Designing a nanobody against an RNA polymerase alpha C-terminal domain

The starting design is a nanobody that sits with all three CDR loops against a largely helical patch of its target, an RNA polymerase alpha subunit C-terminal domain-containing protein from Pedobacter (possibly just one domain of it). All structures and outcomes here come from computational predictions of the interface, with nothing measured.

Target sequence: MQEKRQGNEGFLDRAIDQLPVSDHFKNKSVELGFSTIRNITDLGWGKVMKLNGFCYSWFNELVKLLKNQGLLELLETK

Starting nanobody: QVQLQESGGGLVQPGGSLRLSCAASGSVSRIFGMGWYRQAPGKQREPVAISYSNGNTFYAEPVKGRFTISRDNAQNKVYLQMNSLKPEDTAVYYCWLTRFTGEPDSWGQGTQVTVSS

Residues are numbered sequentially along each chain, without an antibody numbering scheme. From CDR1, F32 rests on the target's W45, F59, V63 and L72, while R30 forms a salt bridge with its E76. CDR2, including Y52 and F58, lies across the target's W45, M49, Y56 and F59. From CDR3, F100 covers the target's W45, L72, E73 and E76, and neighbouring residues hydrogen-bond to its K67. All mutations are in the nanobody, and each mutant is compared with the running best, initially this design.

1. What happens with R30Y+I50L, in CDR1 and CDR2? The pair is predicted to diminish binding sharply, and no reliable pose emerges. R30 had paired with the target's E76, whereas I50 had no consistent contact. Tyrosine cannot supply the positive charge for that bridge, a plausible cause, although the leucine may also disturb CDR2.

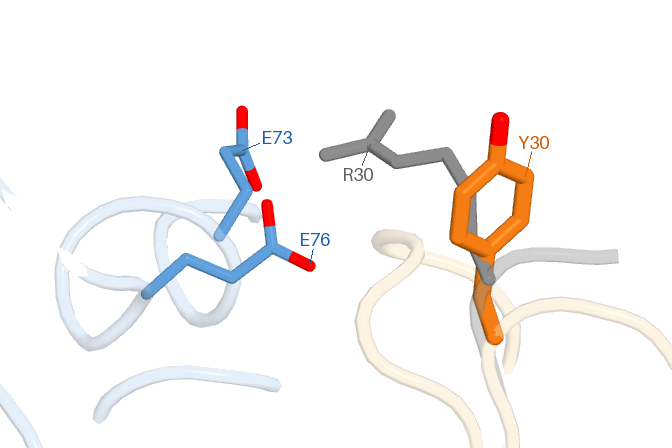
R30Y near the target's E73 and E76, with the old side chain gray, the new one orange and target residues blue. Each close-up shows one of several predicted models, with close polar atoms joined by dashes; the discussion ignores those that don't recur across predictions.

2. How does Y52I+D105S, in CDR2 and CDR3, compare? It brings a predicted loss, and the nanobody sits differently. Y52 had spread over the target's W45, M49, Y56 and F59, while D105 only grazed K67. Neither replacement keeps a stable contact. The missing ring is the likelier explanation, since isoleucine is hydrophobic but lacks tyrosine's reach and flat face.

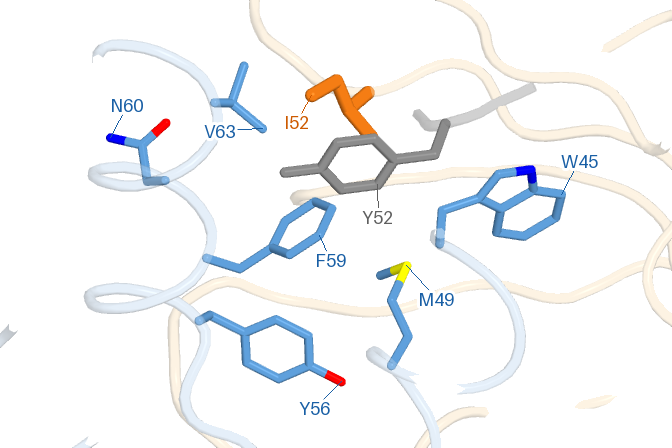
Y52I with the target's W45, M49, Y56 and F59.

3. What about Y52M+N54W, both in CDR2? This is expected to reduce affinity greatly, with no dependable placement on the target. Methionine exchanges the broad ring of Y52 for a flexible chain, and tryptophan adds bulk where the small N54 lay against the target's W45. Either could spoil the fit.

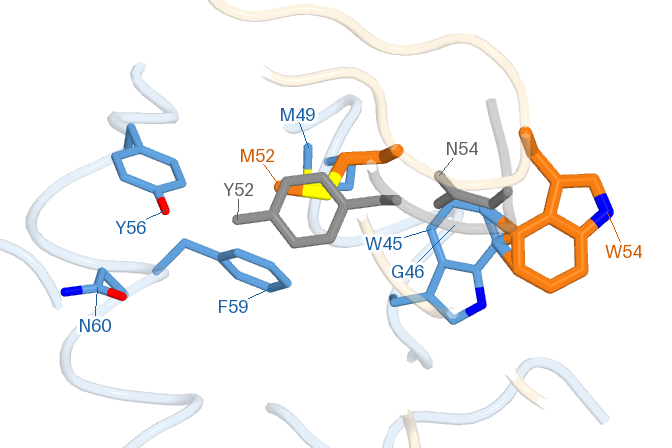
Y52M+N54W beside the target's W45, G46, M49 and F59.

4. Where does F58I+E103P, in CDR2 and CDR3, take the design? It is predicted to boost binding and becomes the running best. F58 had contacted only the target's Y56. I58 reaches M49 and F54 as well, and framework residue P47 now meets Y56. Meanwhile, P103 merely brushes the target's K67, to which E103 had made a backbone hydrogen bond. The branched isoleucine may nestle better in this hydrophobic patch, though the mutations are not tested separately.

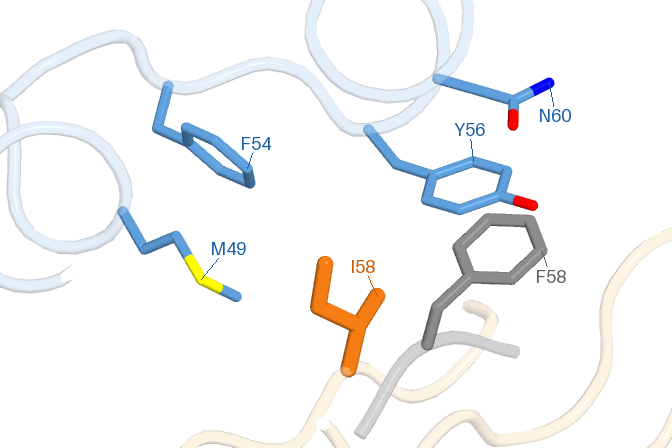
F58I among the target's M49, F54 and Y56.

5. Suppose two phenylalanines change together, as in F32L+F100M? The result is a large predicted loss, without a trustworthy pose. F32 had been lying against the target's W45, F59, V63, L72 and L75, and F100 against W45, L72, E73 and E76. Both replacements remain hydrophobic, which suggests that ring size and shape matter at one position or both.

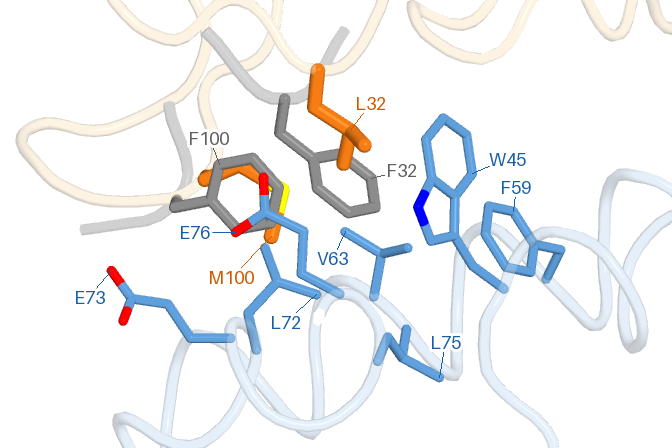
F32L+F100M with the target's W45, F59, V63, L72 and E76.

6. What does R30K+S53N do? These modest substitutions are expected to reduce affinity severely, and the complex can no longer be placed with confidence. Lysine keeps the charge that R30 offered the target's E76, but is shorter and lacks arginine's forked hydrogen-bonding tip. Asparagine enlarges S53 of CDR2, which only skimmed the target's W45. Either geometry could be responsible.

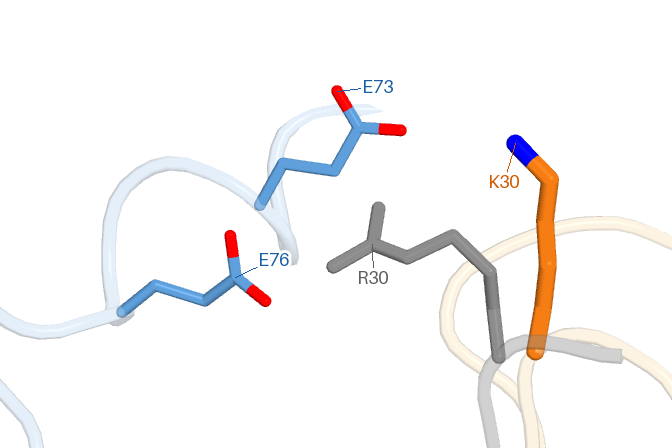
R30K near the target's E73 and E76.

7. How does CDR2 respond to S53W+I58L? A steep loss of binding is predicted. L58 keeps the same target partners as I58: M49, F54 and Y56. W53 goes well beyond serine's light touch, lying against the target's W45, L75 and E76, but the nanobody's F32 and F100 both lose W45. The tryptophan appears to gain its contacts at their expense.

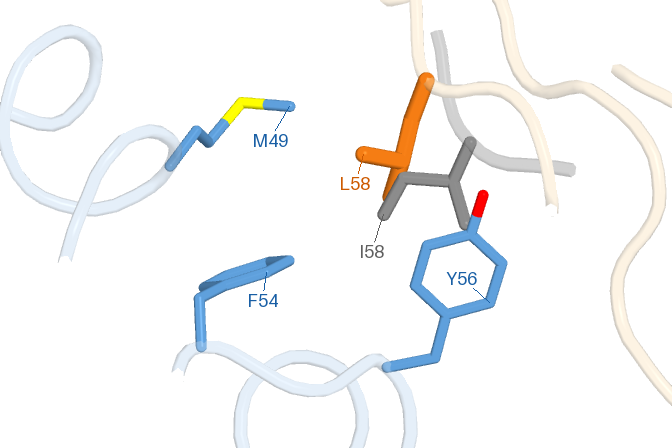
I58L with the target's M49, F54 and Y56.

8. What follows from T98M+P103E in CDR3? The mutant gives a predicted gain and takes over as the running best, with I58 retained. T98 had hydrogen-bonded to the target's K67. The longer, nonpolar M98 instead lies against V63 and K67, whose hydrocarbon stem can suit methionine. Restoring E103 replaces proline's faint contact with a backbone hydrogen bond to K67, and T101 regains its own. Both the packing and the bonds may contribute.

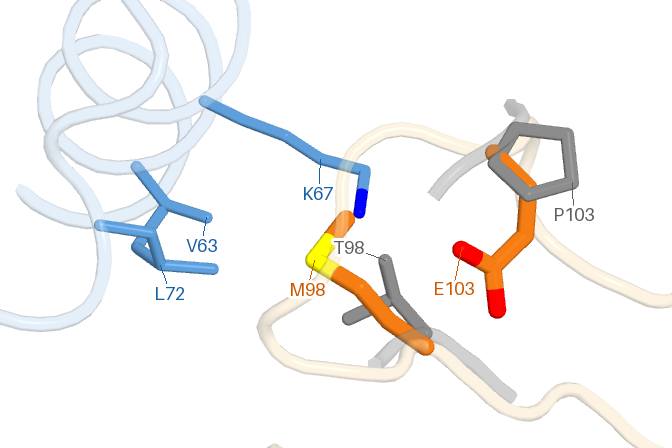
T98M+P103E with the target's V63, K67 and L72.

9. And if CDR3 carries M98V+F100K? Predicted binding falls heavily, leaving no convincing pose. Valine shortens the side chain that reached the target's V63 and K67. Lysine might seem a match for the target's E73 and E76, but F100 also covered W45 and L72, where a charged tip is probably a poor substitute for a ring.

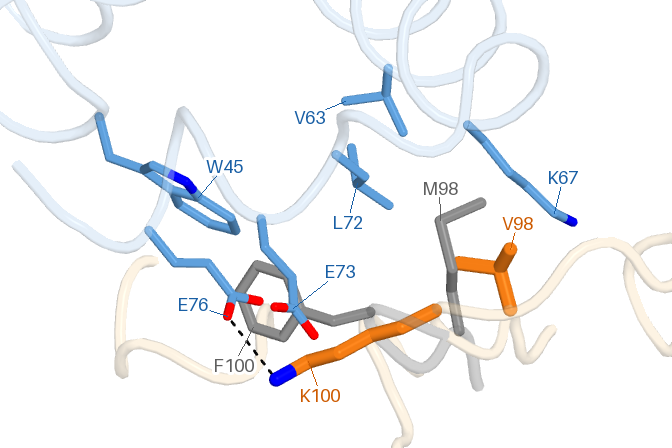
M98V+F100K with the target's W45, V63, K67, L72, E73 and E76.

10. What is the effect of R30M+S53Y? It is predicted to diminish binding greatly, and the nanobody's position becomes uncertain. Methionine is long but uncharged, so it cannot reproduce the bridge from R30 to the target's E76. Tyrosine puts a large ring where S53 just grazed the target's W45 and could crowd its neighbours.

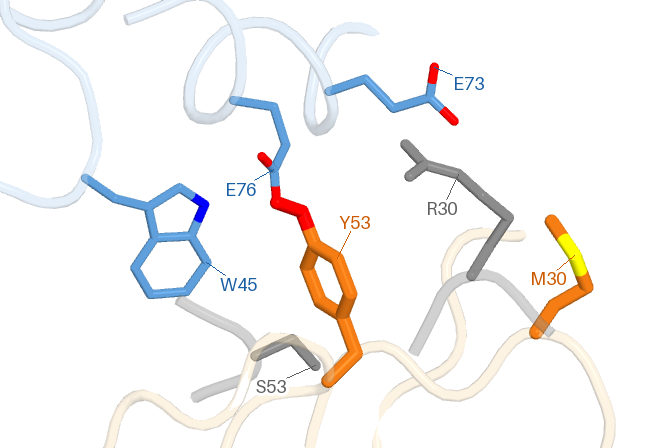
R30M+S53Y near the target's W45, E73 and E76.

11. Now for F32W+N54M: what does added bulk bring? It brings a large predicted loss and no reliable pose. F32 sat among the target's W45, F59, V63 and L72, and N54 touched W45. Tryptophan preserves aromatic character but may be too large for that space, and the longer methionine may also fit poorly.

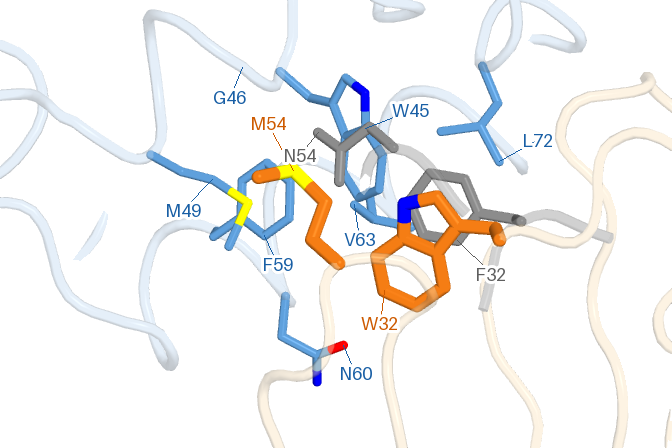
F32W+N54M with the target's W45, M49, F59, V63 and L72.

12. How does N56R+F100L, in CDR2 and CDR3, fare? Affinity is expected to drop sharply. R56 keeps asparagine's contact with the target's M49 but also reaches K50, bringing two positive charges together. L100 holds the target's L72, E73 and E76 but lets go of W45. Elsewhere, R30 loses the target's E76, F32 loses F59 and I58 loses M49. Repulsion and poorer packing seem to outweigh a new salt bridge from D105 to the target's K67.

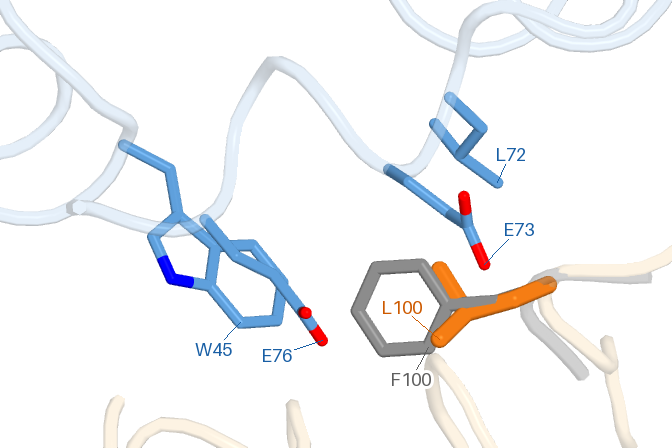
F100L with the target's W45, L72, E73 and E76.

13. What comes of two methionines, Y52M+F100M? The pair is predicted to diminish binding severely, again without a dependable pose. Y52 had covered the target's W45, M49 and F59, and F100 had covered W45, L72, E73 and E76. Both rings thus bordered the same tryptophan, and flexible chains probably cannot reproduce their surfaces.

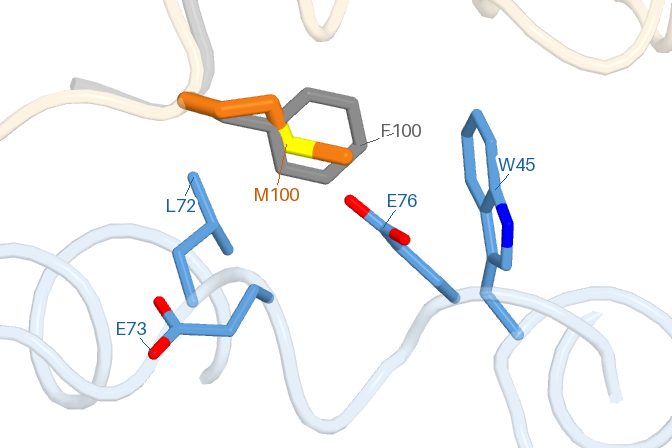
F100M beside the target's W45, L72, E73 and E76.

14. Does R99K+E103Y in CDR3 make a difference? Predicted binding is essentially unchanged, and the running best stays. K99 keeps the backbone hydrogen bond that R99 made to the target's K67, as it can when the bond does not rely on its side chain. Y103 only brushes K67, and the bonds from both 103 and T101 disappear. This part of the loop seems fairly tolerant.

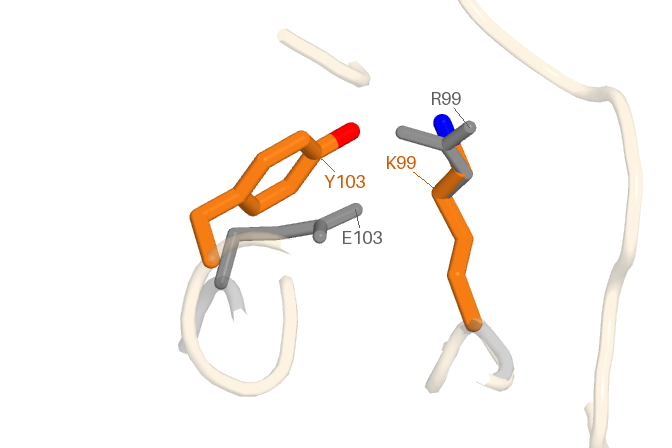
R99K+E103Y, with no target residue close enough to be drawn.

15. What about G102P+E103D in the same loop? This mutant is expected to enhance affinity and becomes the running best, keeping I58 and M98. P102 grazes the target's K67 as glycine did, and D103 preserves the backbone hydrogen bond of E103. The contacts therefore do not explain the gain. Proline may stiffen the loop in a useful shape, but the shorter acid could contribute too.

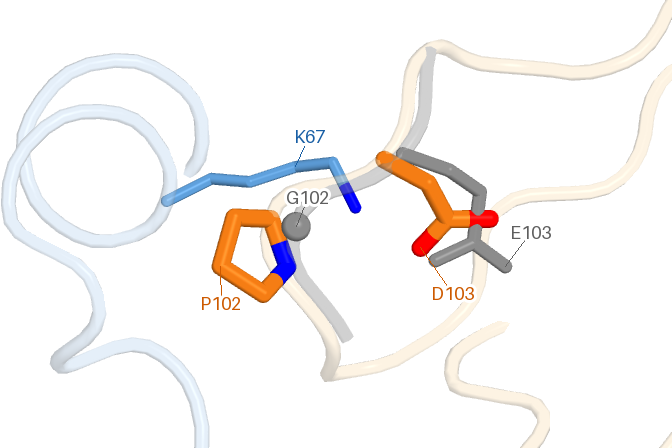
G102P+E103D near the target's K67.

16. How does F32T+I50L turn out? The predicted loss is large, and no credible pose remains. Small, polar threonine is unlikely to fill the space F32 occupied among the target's W45, F59, V63 and L72. I50 by now rests on the target's Y56, so leucine's different branching could matter as well.

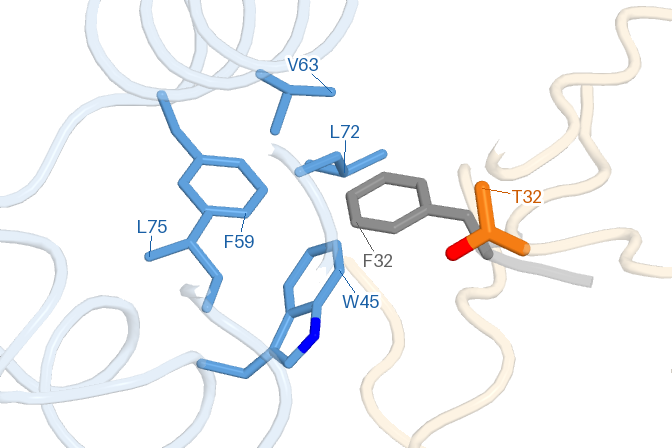
F32T with the target's W45, F59, V63 and L72.

17. What happens when R30Y+N54W are combined? They are expected to reduce affinity greatly, and the pose is again unreliable. The mutant gives up the charge that paired with the target's E76 and replaces the compact N54 with a bulky ring next to the target's W45. Each mutation has appeared before, but neither alone, so their effects cannot be separated.

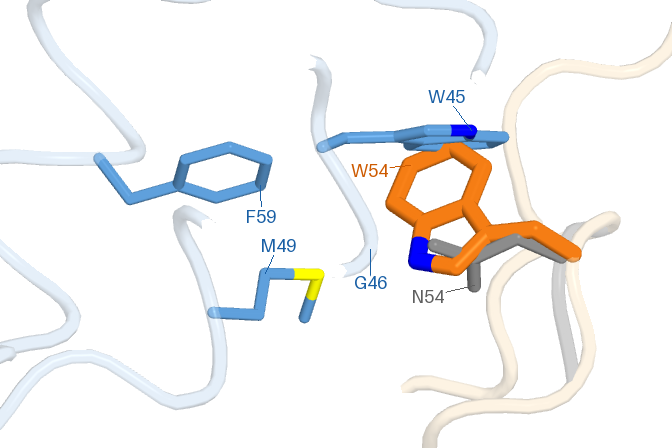
N54W laid onto the earlier design's pose, with the target's W45, G46, M49 and F59.

18. And R30G+S53T? Binding is predicted to diminish steeply. T53 settles against the target's W45 more fully than serine did, and F32 picks up the target's L75. G30, with no side chain, loses the bridge to E76 and makes no lasting contact. Because packing grows while predicted binding falls, the lost arginine is the likelier cause, perhaps along with a floppier CDR1.

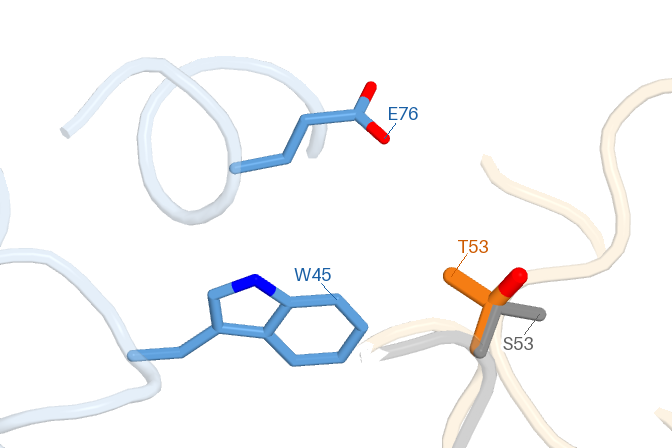
S53T with the target's W45 and E76.

The best design overall is mutant 15, which differs from the start by F58I+T98M+G102P+E103D. It shows a large predicted gain over the starting nanobody, and its interface is modelled with confidence.

Final sequence: QVQLQESGGGLVQPGGSLRLSCAASGSVSRIFGMGWYRQAPGKQREPVAISYSNGNTIYAEPVKGRFTISRDNAQNKVYLQMNSLKPEDTAVYYCWLMRFTPDPDSWGQGTQVTVSS

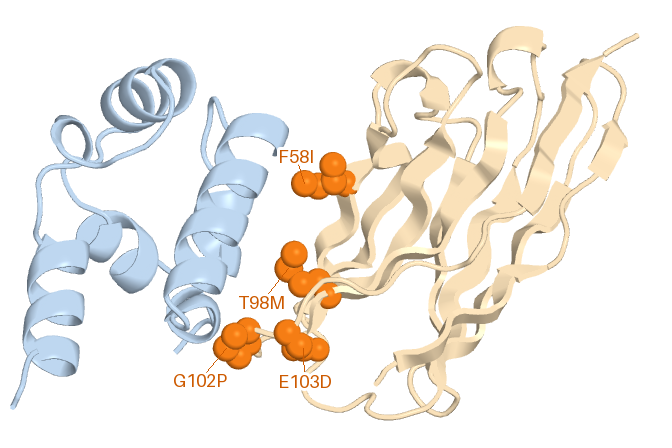
The whole final complex, with the target pale blue, the nanobody pale orange and side chains that differ from the start as orange spheres.

What, then, does this target want from a binder? Since mutations come in pairs, the lessons for single positions are inferences. The predictions favor an aromatic core of F32, Y52 and F100 around the target's W45, extending over M49, F59, V63 and L72. They also favor arginine at 30, opposite the target's E76. Every mutant that alters one of these residues has a predicted loss.

Around that core, the predictions favor well-fitted hydrophobic side chains. I58 meets the target's M49, F54 and Y56, and that tyrosine is further held by the nanobody's P47 and I50 and a hydrogen bond from framework Y37. M98 lies against the target's V63 and K67. CDR3 makes backbone hydrogen bonds to K67 from positions 99, 101 and 103, and does best with proline at 102 and aspartate at 103.

The predictions argue against swapping the core rings for nonaromatic chains, enlarging F32, adding bulk at 53 or 54 beside the target's W45, and placing a positive charge at 56 near its K50. They favor a snug fit that leaves the core contacts intact.